Q: What is the target?

A: It is a bacterial toxin 50 domain-containing protein, possibly just one domain of it. Every structure and binding outcome here is predicted rather than measured.

Q: The target sequence is: MHEILIGLYHLVAVGPLPTGTFVRPIRQYNFASLEKLEQHFIKHGGEFKAENVNEYLNIGNYIIRSGYKVQYDYKGEMRTGYVSYFTNSSKGESKFGFVGTNNQGYITTIHVVSGKSFWRMLNGKGPIDKTINVVE

The starting 72-residue minibinder is: MILTVEEIEEAIKGEEKFDKYAEKKIKYLEKKVKKGDKKAAKKLKSFKRYVKVHRLLFRRFIRFQIRLLLAQ

Structure prediction before any mutation:
């Protein structure tokens, strides 16, 4: 166990990581309404194994605090989103947590993005109205 | 969300598998580019960008998790 922690510490201590990557200011982000939170939890909560709306919202806020800031196009409007590494599938495909926000500062979605889908979105080949640029 | 040490190690092993996959795919695409495949050249550029961002996201995630463990 100590050998694992020493190895992980070496990973953190090596390489050019931005100083501001650890914690963003503590601010609770919310959906625009309880109804929207509930609708998105029903649709996406299982992707994170969230048992209730509070866990789902907490996961979204974790992604915002720890994730990498992105800009993405949503139906012609430029929006701010956040992406965090989430897990690998049993087949080794990476999965990421994504949070979208609108320009009023509300969460608009929290869902999982596969590595292949994320690759396409980074390069302008994602779903309609989604092109992601990492801006940190 | 706070990962255990074991979960962090599994994430690192997953990233090692991704690195091997990425290396093989880059070599494959480079071979096709040398043969003049222009579609492979575009795919190589986009995949290298994805690999770079993937590594940044993973390192940010792991650094954050280690800091949470050390803060306990």
């Amino acid at each position: 166990m100590h050998e694992i922690l020493i190895g992980l510490y070496h990973l953190v201590a090596v390489g050019p990581l931005p100083t501001g990557t650890f914690v963003r200011p503590i601010r609770q982000y919310n959906f625009a309404s309880l109804e929207k939170l509930e609708q998105h939890f029903i649709k996406h909560g299982g992707e994170f194994k969230a048992e209730n709306v509070n866990e789902y919202l907490n996961i979204g806020n974790y992604i915002i605090r720890s994730g990498y800031k992105v800009q993405y196009d949503y139906k012609g409007e430029m929006r701010t989103g956040y992406v965090s590494y989430f897990t690998n599938s049993s087949k080794g495909e990476s999965k990421f947590g994504f949070v979208g926000t609108n320009n009023q500062g509300y969460i608009t979605t929290i869902h999982v993005v596969s590595g292949k889908s994320f690759w396409r979105m980074l390069n302008g080949k994602g779903p309609i109205d989604k092109t992601i640029n990492v801006v940190e | 969300m706070i990962l255990t040490v074991e979960e962090i190690e599994e994430a690192i092993k997953g990233e090692e598998k991704f690195d091997k996959y990425a290396e093989k795919k880059i070599k494959y695409l480079e071979k096709k580019v040398k043969k003049g495949d222009k579609k492979a050249a575009k795919k190589l550029k986009s995949f290298k960008r994805y690999v770079k961002v993937h590594r940044l996201l993973f390192r940010r995630f792991i650094r954050f998790q280690i800091r949470l463990l050390l803060a306990q």

Where do they meet?

A: The binder has two helices, and the second makes most of the contacts. It runs from the target's Phe96, Phe118, Trp119 and Leu122, past Tyr68 and Tyr85, to Tyr62 and Ser66. Both helices also touch the target's N-terminal helix.

Q: That design is our template. Binder Ala11 grazes target Tyr85 and Asn88, Leu57 sits among target Tyr68, Val83, Phe96 and Phe118, Arg60 hydrogen-bonds to the backbone of target Ser66 and Gly67, and Arg67 has no steady partner. Say whether A11P/L57I/R60D/R67H raises binding.

A: It doesn't; predicted binding is flat. Pro11 meets target Tyr85, Ile57 adds target Ser84, and His67 finds target Phe22, while Asp60 trades the hydrogen bonds for contact with target Pro18. Gains and losses may cancel. The template changes only when a design improves on it.

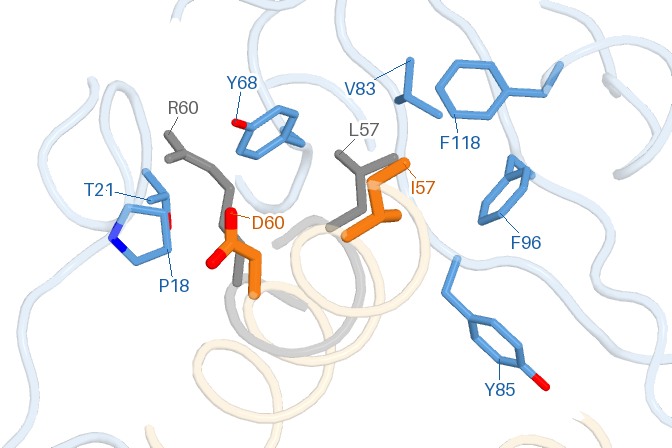
L57I and R60D near target Pro18, Tyr68 and Phe96, with old side chains gray, new ones orange and target residues blue. The close-ups each come from a single predicted structure, whose polar contacts are dashed; a bond that most other predictions lack is treated as absent in the text.

Q: Binder Ser46 hydrogen-bonds to target Trp119 and Asn123, Phe47 leans on that tryptophan, and Ile66 touches target Leu8 and Val12. Does S46G/F47Y/I66T/R67A sacrifice binding strength?

A: No, predicted strength is preserved. Gly46 keeps a backbone bond to target Asn123, Tyr47 stays against the tryptophan, Thr66 makes only faint contact, and Ala67 is free. The serine's hydroxyl seems dispensable.

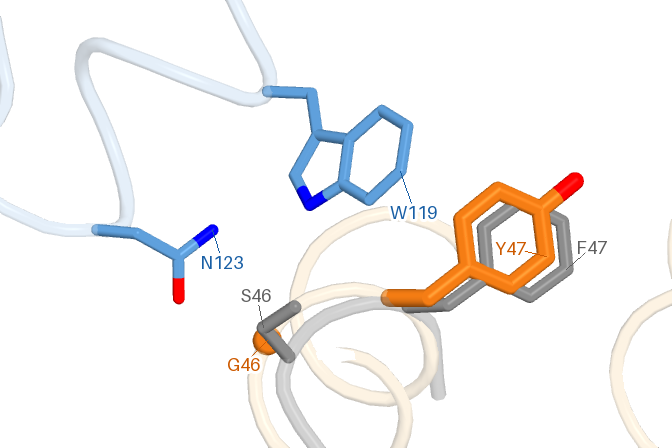
S46G and F47Y beside target Trp119 and Asn123.

Q: In what direction, if any, would F47I move binding, given that it removes a ring lying against target Trp119?

A: Downward, in the prediction. Ile47 only brushes the tryptophan, and binder Lys25 and Lys43 lose it too. A short, branched side chain probably cannot cover the indole as phenylalanine or tyrosine can.

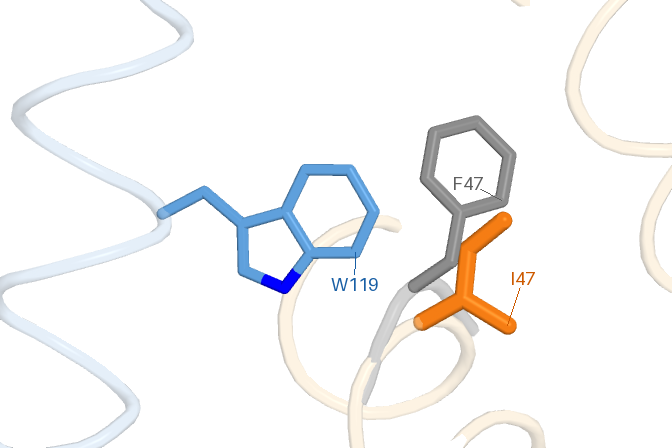
F47I beside target Trp119.

Q: Binder Tyr50 nestles among target Phe96, Gly115, Phe118, Trp119 and Leu122, while Gly14 skims target Asn88. Evaluate G14R/S46T/Y50Q/I66R against the template.

A: It probably underperforms, and no reliable bound arrangement is predicted. Losing the Tyr50 ring is a plausible cause, though the other mutations may contribute.

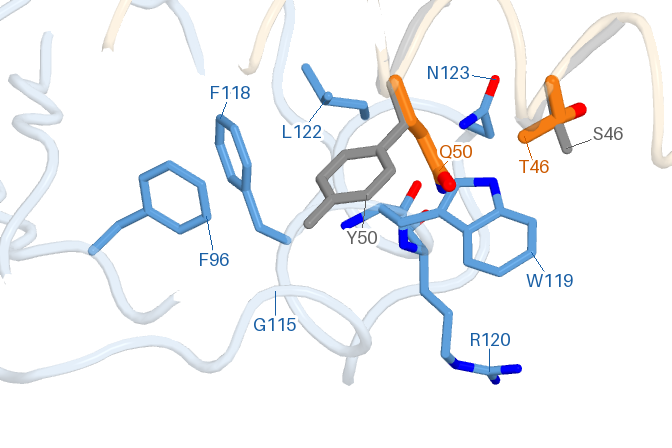
Y50Q and S46T, laid onto the template's pose, near target Phe118, Trp119 and Asn123.

Q: Would Y50V alone, in that same pocket, be a step backward?

A: Yes, predicted binding worsens sharply, and the binder cannot be placed with confidence. Valine is hydrophobic but presumably too small to span the pocket.

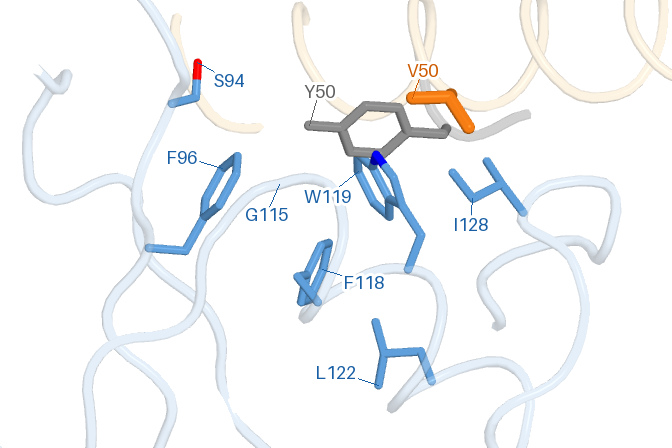
Y50V with target Phe96, Phe118, Trp119 and Leu122.

Q: Binder Lys25 touches target Trp119, Arg49 hydrogen-bonds to target Leu122 and Asn133, and Arg60 holds the target's backbone. Does K25Y/R49Q/R60H cost us anything?

A: No cost; predicted binding holds. Tyr25 and Gln49 scarcely reach the target, suggesting that the old contacts are expendable. His60 retains the backbone bond to target Ser66.

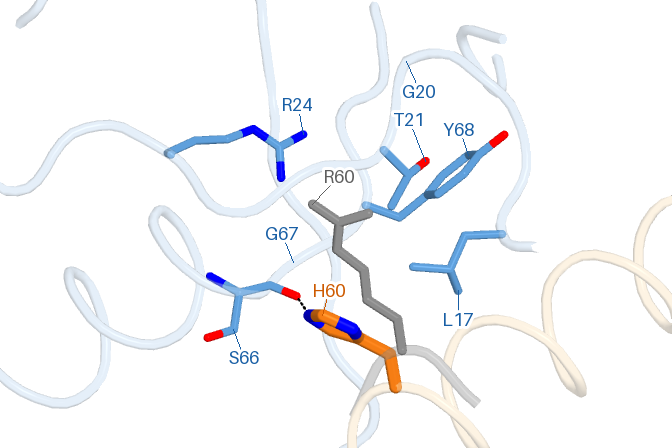
R60H near target Ser66, Gly67 and Tyr68.

Q: Binder Arg60 also lies close to a like charge, target Arg24. Say whether R60L raises binding.

A: It doesn't; it lowers predicted binding. Leu60 touches target Thr21, but the backbone bonds are gone. Since aspartate and histidine are tolerated in earlier combinations, this spot may prefer a polar side chain.

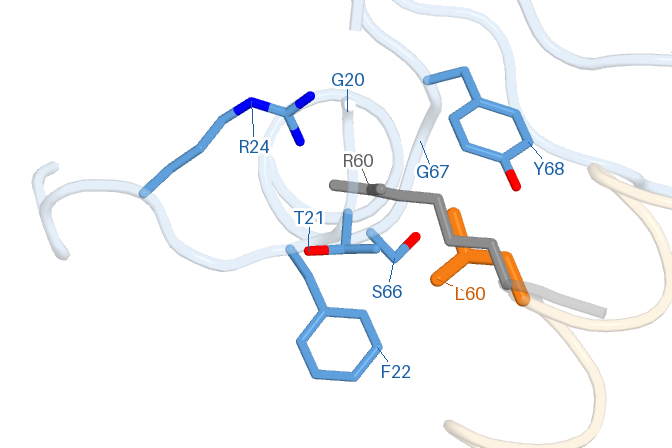
R60L near target Thr21, Arg24 and Ser66.

Q: Binder Arg63 rests on target Val12, Ser46 on target Asn123, and Arg49 on target Leu122. Does S46G/R49K/R63A sacrifice strength?

A: No, modelled strength is preserved. Ala63 loses contact, but Gly46 keeps both backbone bonds and Lys49 still bonds to target Leu122, which may be enough.

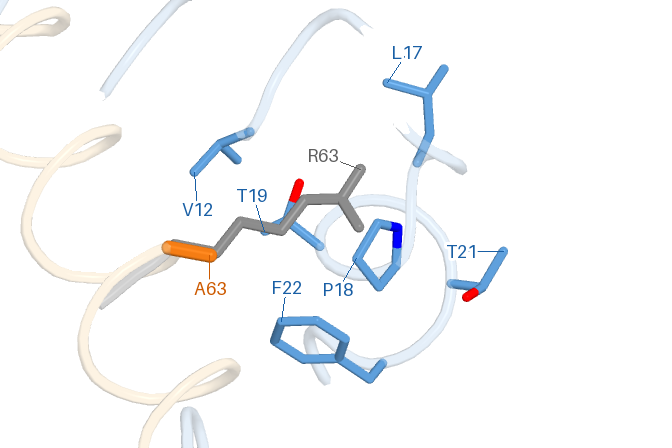
R63A near target Val12, Leu17 and Phe22.

Q: Binder Ile8 touches target Leu8, Phe47 covers target Trp119, and Leu69 has no regular partner. Which way, if any, would I8Y/F47I/L69V move binding?

A: Downward, by prediction, with no dependable placement to inspect. F47I is unfavorable alone and may explain the drop; the roles of the others are unresolved.

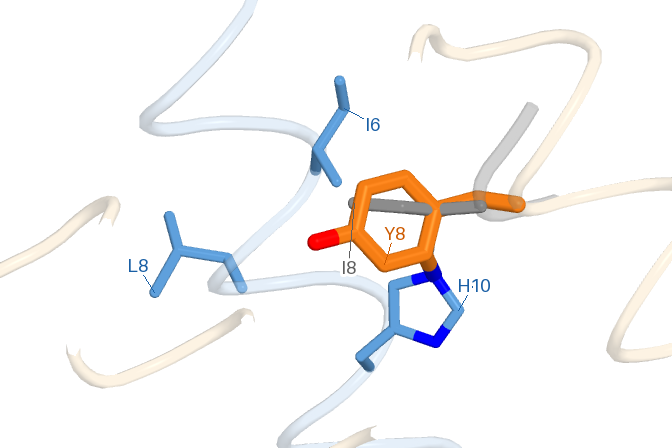
I8Y near target Ile6, Leu8 and His10.

Q: Binder Arg49 and Tyr50 share target Leu122, Ile66 meets the target's N-terminal helix, and Leu70 is unengaged. Evaluate R49Q/Y50R/I66R/L70Y against the template.

A: It probably underperforms, and the predicted complex is too uncertain to read. Putting a charge into Tyr50's hydrophobic pocket is a likely penalty, though it is not isolated here.

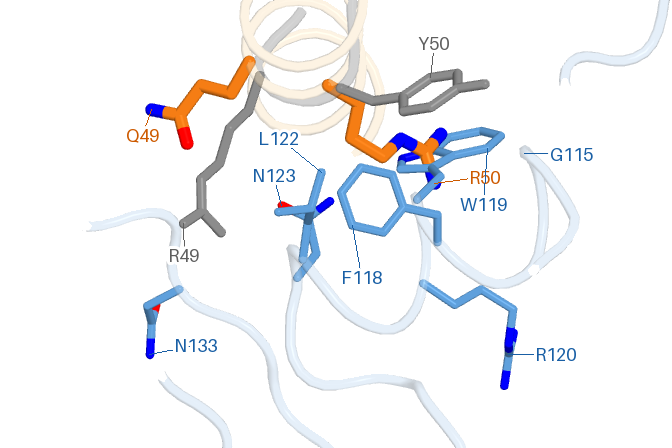
Y50R and R49Q, overlaid on the template's pose, near target Trp119, Leu122 and Asn133.

Q: Binder Val33 and Arg55 make no steady contact, while Leu57 occupies the patch around target Val83. Would V33A/R55H/L57I be a step backward?

A: No, a predicted step forward, and it becomes the template. Ile57 keeps leucine's partners and adds target Ser84 and Tyr85; Ala33 and His55 remain free. Isoleucine's branching may fit these strands better, but L57I also appears in an earlier neutral design, so it cannot take sole credit.

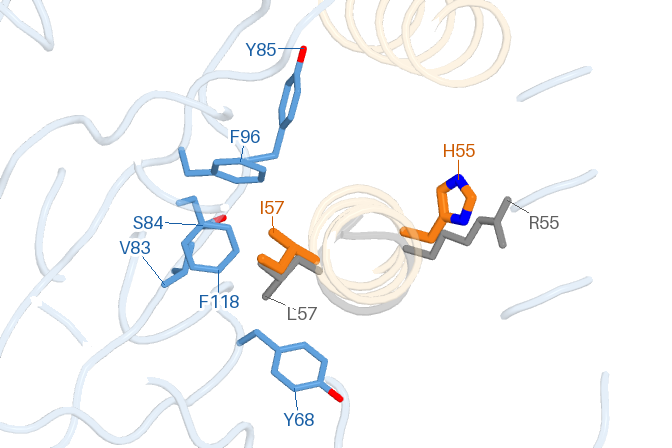
L57I and R55H with target Tyr68, Ser84 and Tyr85.

Q: In this template, binder Leu56 lies against target Tyr68. Does L56M cost us anything?

A: No, it gains predicted binding and is carried forward. Met56 touches the same tyrosine, and binder Ser46 regains a backbone bond to target Trp119 lost in the previous step. Flexible methionine may settle better on the ring, though the local contacts don't explain the gain.

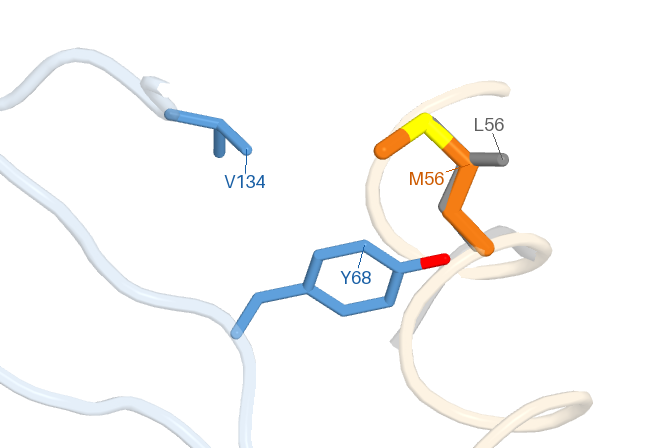
L56M near target Tyr68 and Val134.

Q: Binder Gly14 skims target Asn88, Ser46 bonds to target Trp119, Phe61 touches target Tyr85, and Phe64 meets target Tyr62 and Ser66. Say whether G14A/S46G/F61H/F64T raises binding.

A: It does in the prediction, and all four join the template. His61 adds a hydrogen bond to target Tyr62, Thr64 adds target Phe22, Ala14 settles against target Asn88, and the Gly46 backbone bonds to target Asn123. Smaller polar residues may suit the area around target Tyr62, but no mutation is isolated.

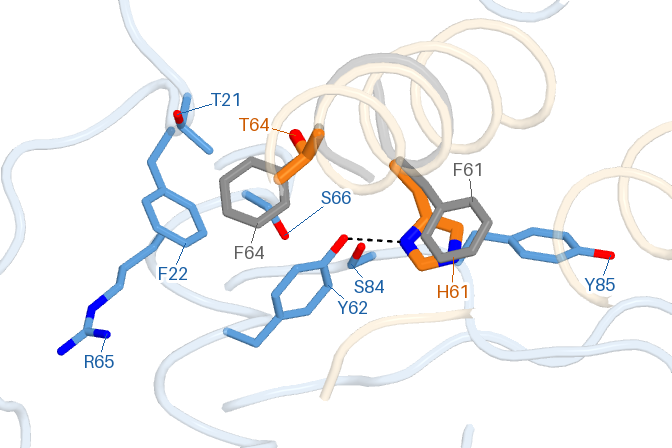
F64T and F61H near target Phe22, Tyr62 and Tyr85.

Q: Binder Phe47 still leans on target Trp119. Does F47Y alone sacrifice strength?

A: No, computed strength is preserved, and the template keeps Phe47. Tyr47 makes the same contact, so the ring appears to be what matters.

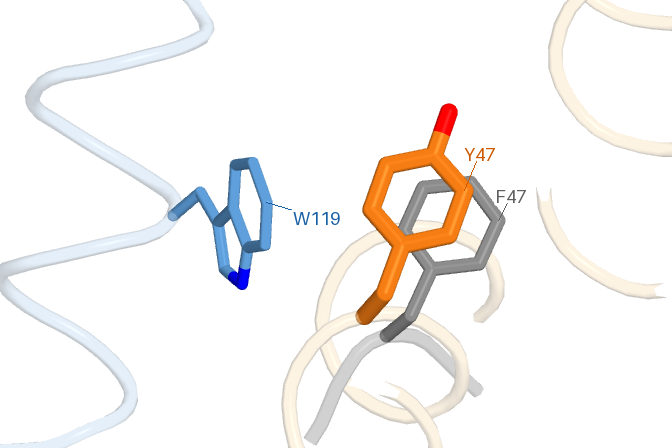
F47Y beside target Trp119.

Q: Binder Gln65 hydrogen-bonds to target Tyr62. Binder Leu69 and Leu70 now touch target Leu5, with Leu70 also reaching target His2. In what direction, if any, would Q65F/L69M/L70F move binding?

A: Steeply downward, as modelled, and the binder shifts. Phe65 meets target Leu8 instead, while Met69 and Phe70 lack steady partners. Losing both the hydrogen bond and the leucine contacts probably loosens this end of the helix.

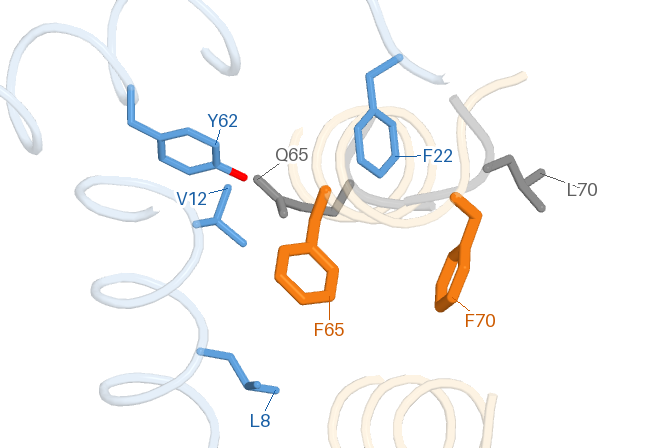
Q65F and L70F, with the old binder laid onto the new pose, near target Leu8 and Tyr62.

Q: Binder Ile57 fills its hydrophobic patch, His61 bonds to target Tyr62, and Arg60 now has a salt bridge to target Glu136 besides its bond to target Gly67. Evaluate I57G/R60H/H61V against the template.

A: It is predicted to underperform by a wide margin. The binder moves, Gly57 and His60 hardly make contact, and Val61 lands on target Leu8. Glycine probably leaves a cavity and weakens the helix, compounding the lost polar bonds.

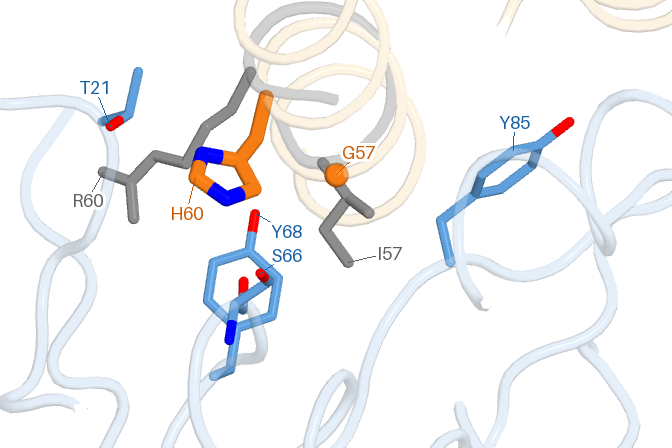
R60H and I57G, with the old binder overlaid on the new pose, near target Ser66, Tyr68 and Tyr85.

Q: Binder Ile57 reaches target Ser84 and Tyr85, Arg63 touches target Tyr9 and Leu17, and Thr64 meets target Phe22, Tyr62 and Ser66. Would I57M/R63L/T64L be a step backward?

A: Yes, expected binding worsens greatly. Met57 loses target Ser84 and Tyr85, Leu64 keeps only target Tyr62, and Leu63 lies on target Tyr9, Val12 and Ala13. Shape seems to count for more than added hydrophobicity, though the blame cannot be divided.

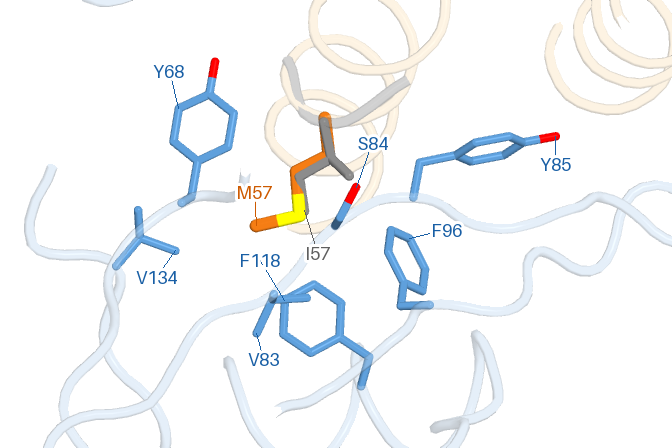
I57M among target Tyr68, Val83, Tyr85 and Phe96.

Q: Binder Arg67 now bonds to the backbone of target Pro18 and Gly20, while binder Arg60, His61 and Leu69 engage target Glu136, Tyr62 and Leu5, respectively. Does R60Y/H61L/R67S/L69M cost us anything?

A: Yes, much of the predicted binding is lost, and no trustworthy complex emerges. Replacing several hydrogen-bonding side chains at once may be why.

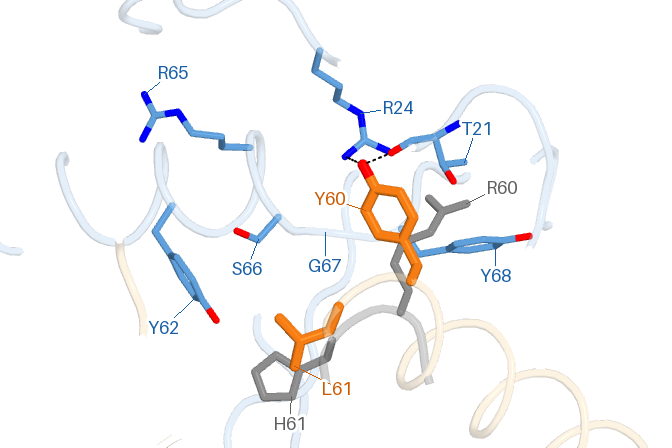
R60Y and H61L near target Tyr62, Ser66 and Gly67.

Q: Binder Met1 touches target Ile59 and Tyr62, and binder Arg60, His61 and Leu69 sit as just described. Say whether M1S/R60Y/H61Y/L69F raises binding.

A: It doesn't; it lowers predicted binding severely, leaving the binder's position uncertain. Tyr60 cannot form the salt bridge, and the larger rings may crowd the interface, but there are no contacts to confirm this.

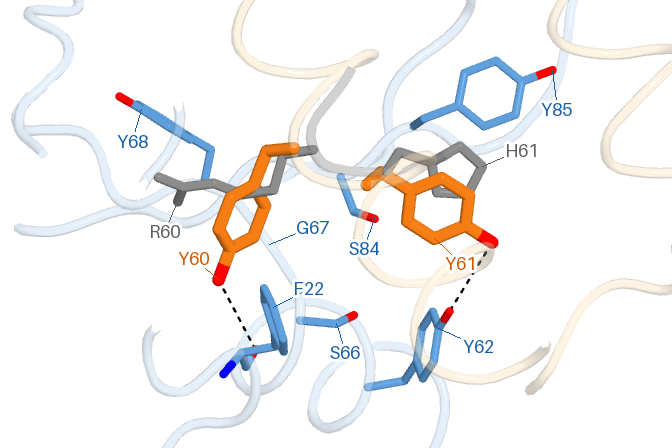
R60Y and H61Y near target Tyr62, Tyr68 and Tyr85.

Q: Which design is best overall?

A: The template carrying G14A/V33A/S46G/R55H/L56M/L57I/F61H/F64T. It is predicted to bind far better than the start, with a confidently modelled interface.

Its sequence is: MILTVEEIEEAIKAEEKFDKYAEKKIKYLEKKAKKGDKKAAKKLKGFKRYVKVHHMIFRRHIRTQIRLLLAQ

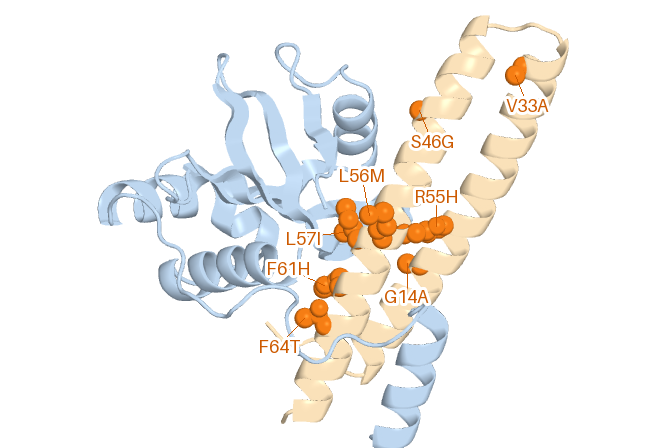
The whole final complex, with the target pale blue, the binder pale orange and side chains that differ from the start as orange spheres.

Q: What does this target want from a binder?

A: The predictions favor aromatic rings at binder positions 47 and 50: phenylalanine or tyrosine at 47 against target Trp119, and tyrosine at 50 in the neighboring pocket. They favor methionine at 56 against target Tyr68 and, on evidence from combined mutations, isoleucine at 57 across the target's strands.

Farther along, the favored binder turns polar, with Arg60 reaching target Gly67 and Glu136, His61, Thr64 and Gln65 around target Tyr62, and Arg67 at the target's Pro18 loop. Binder Leu69 and Leu70 then cover target Leu5. Most of this also rests on combinations.

The predictions argue against small aliphatic residues at 47 or 50 and leucine at 60. They also disfavor designs that empty position 57 or replace the polar group with hydrophobic or bulky aromatic side chains.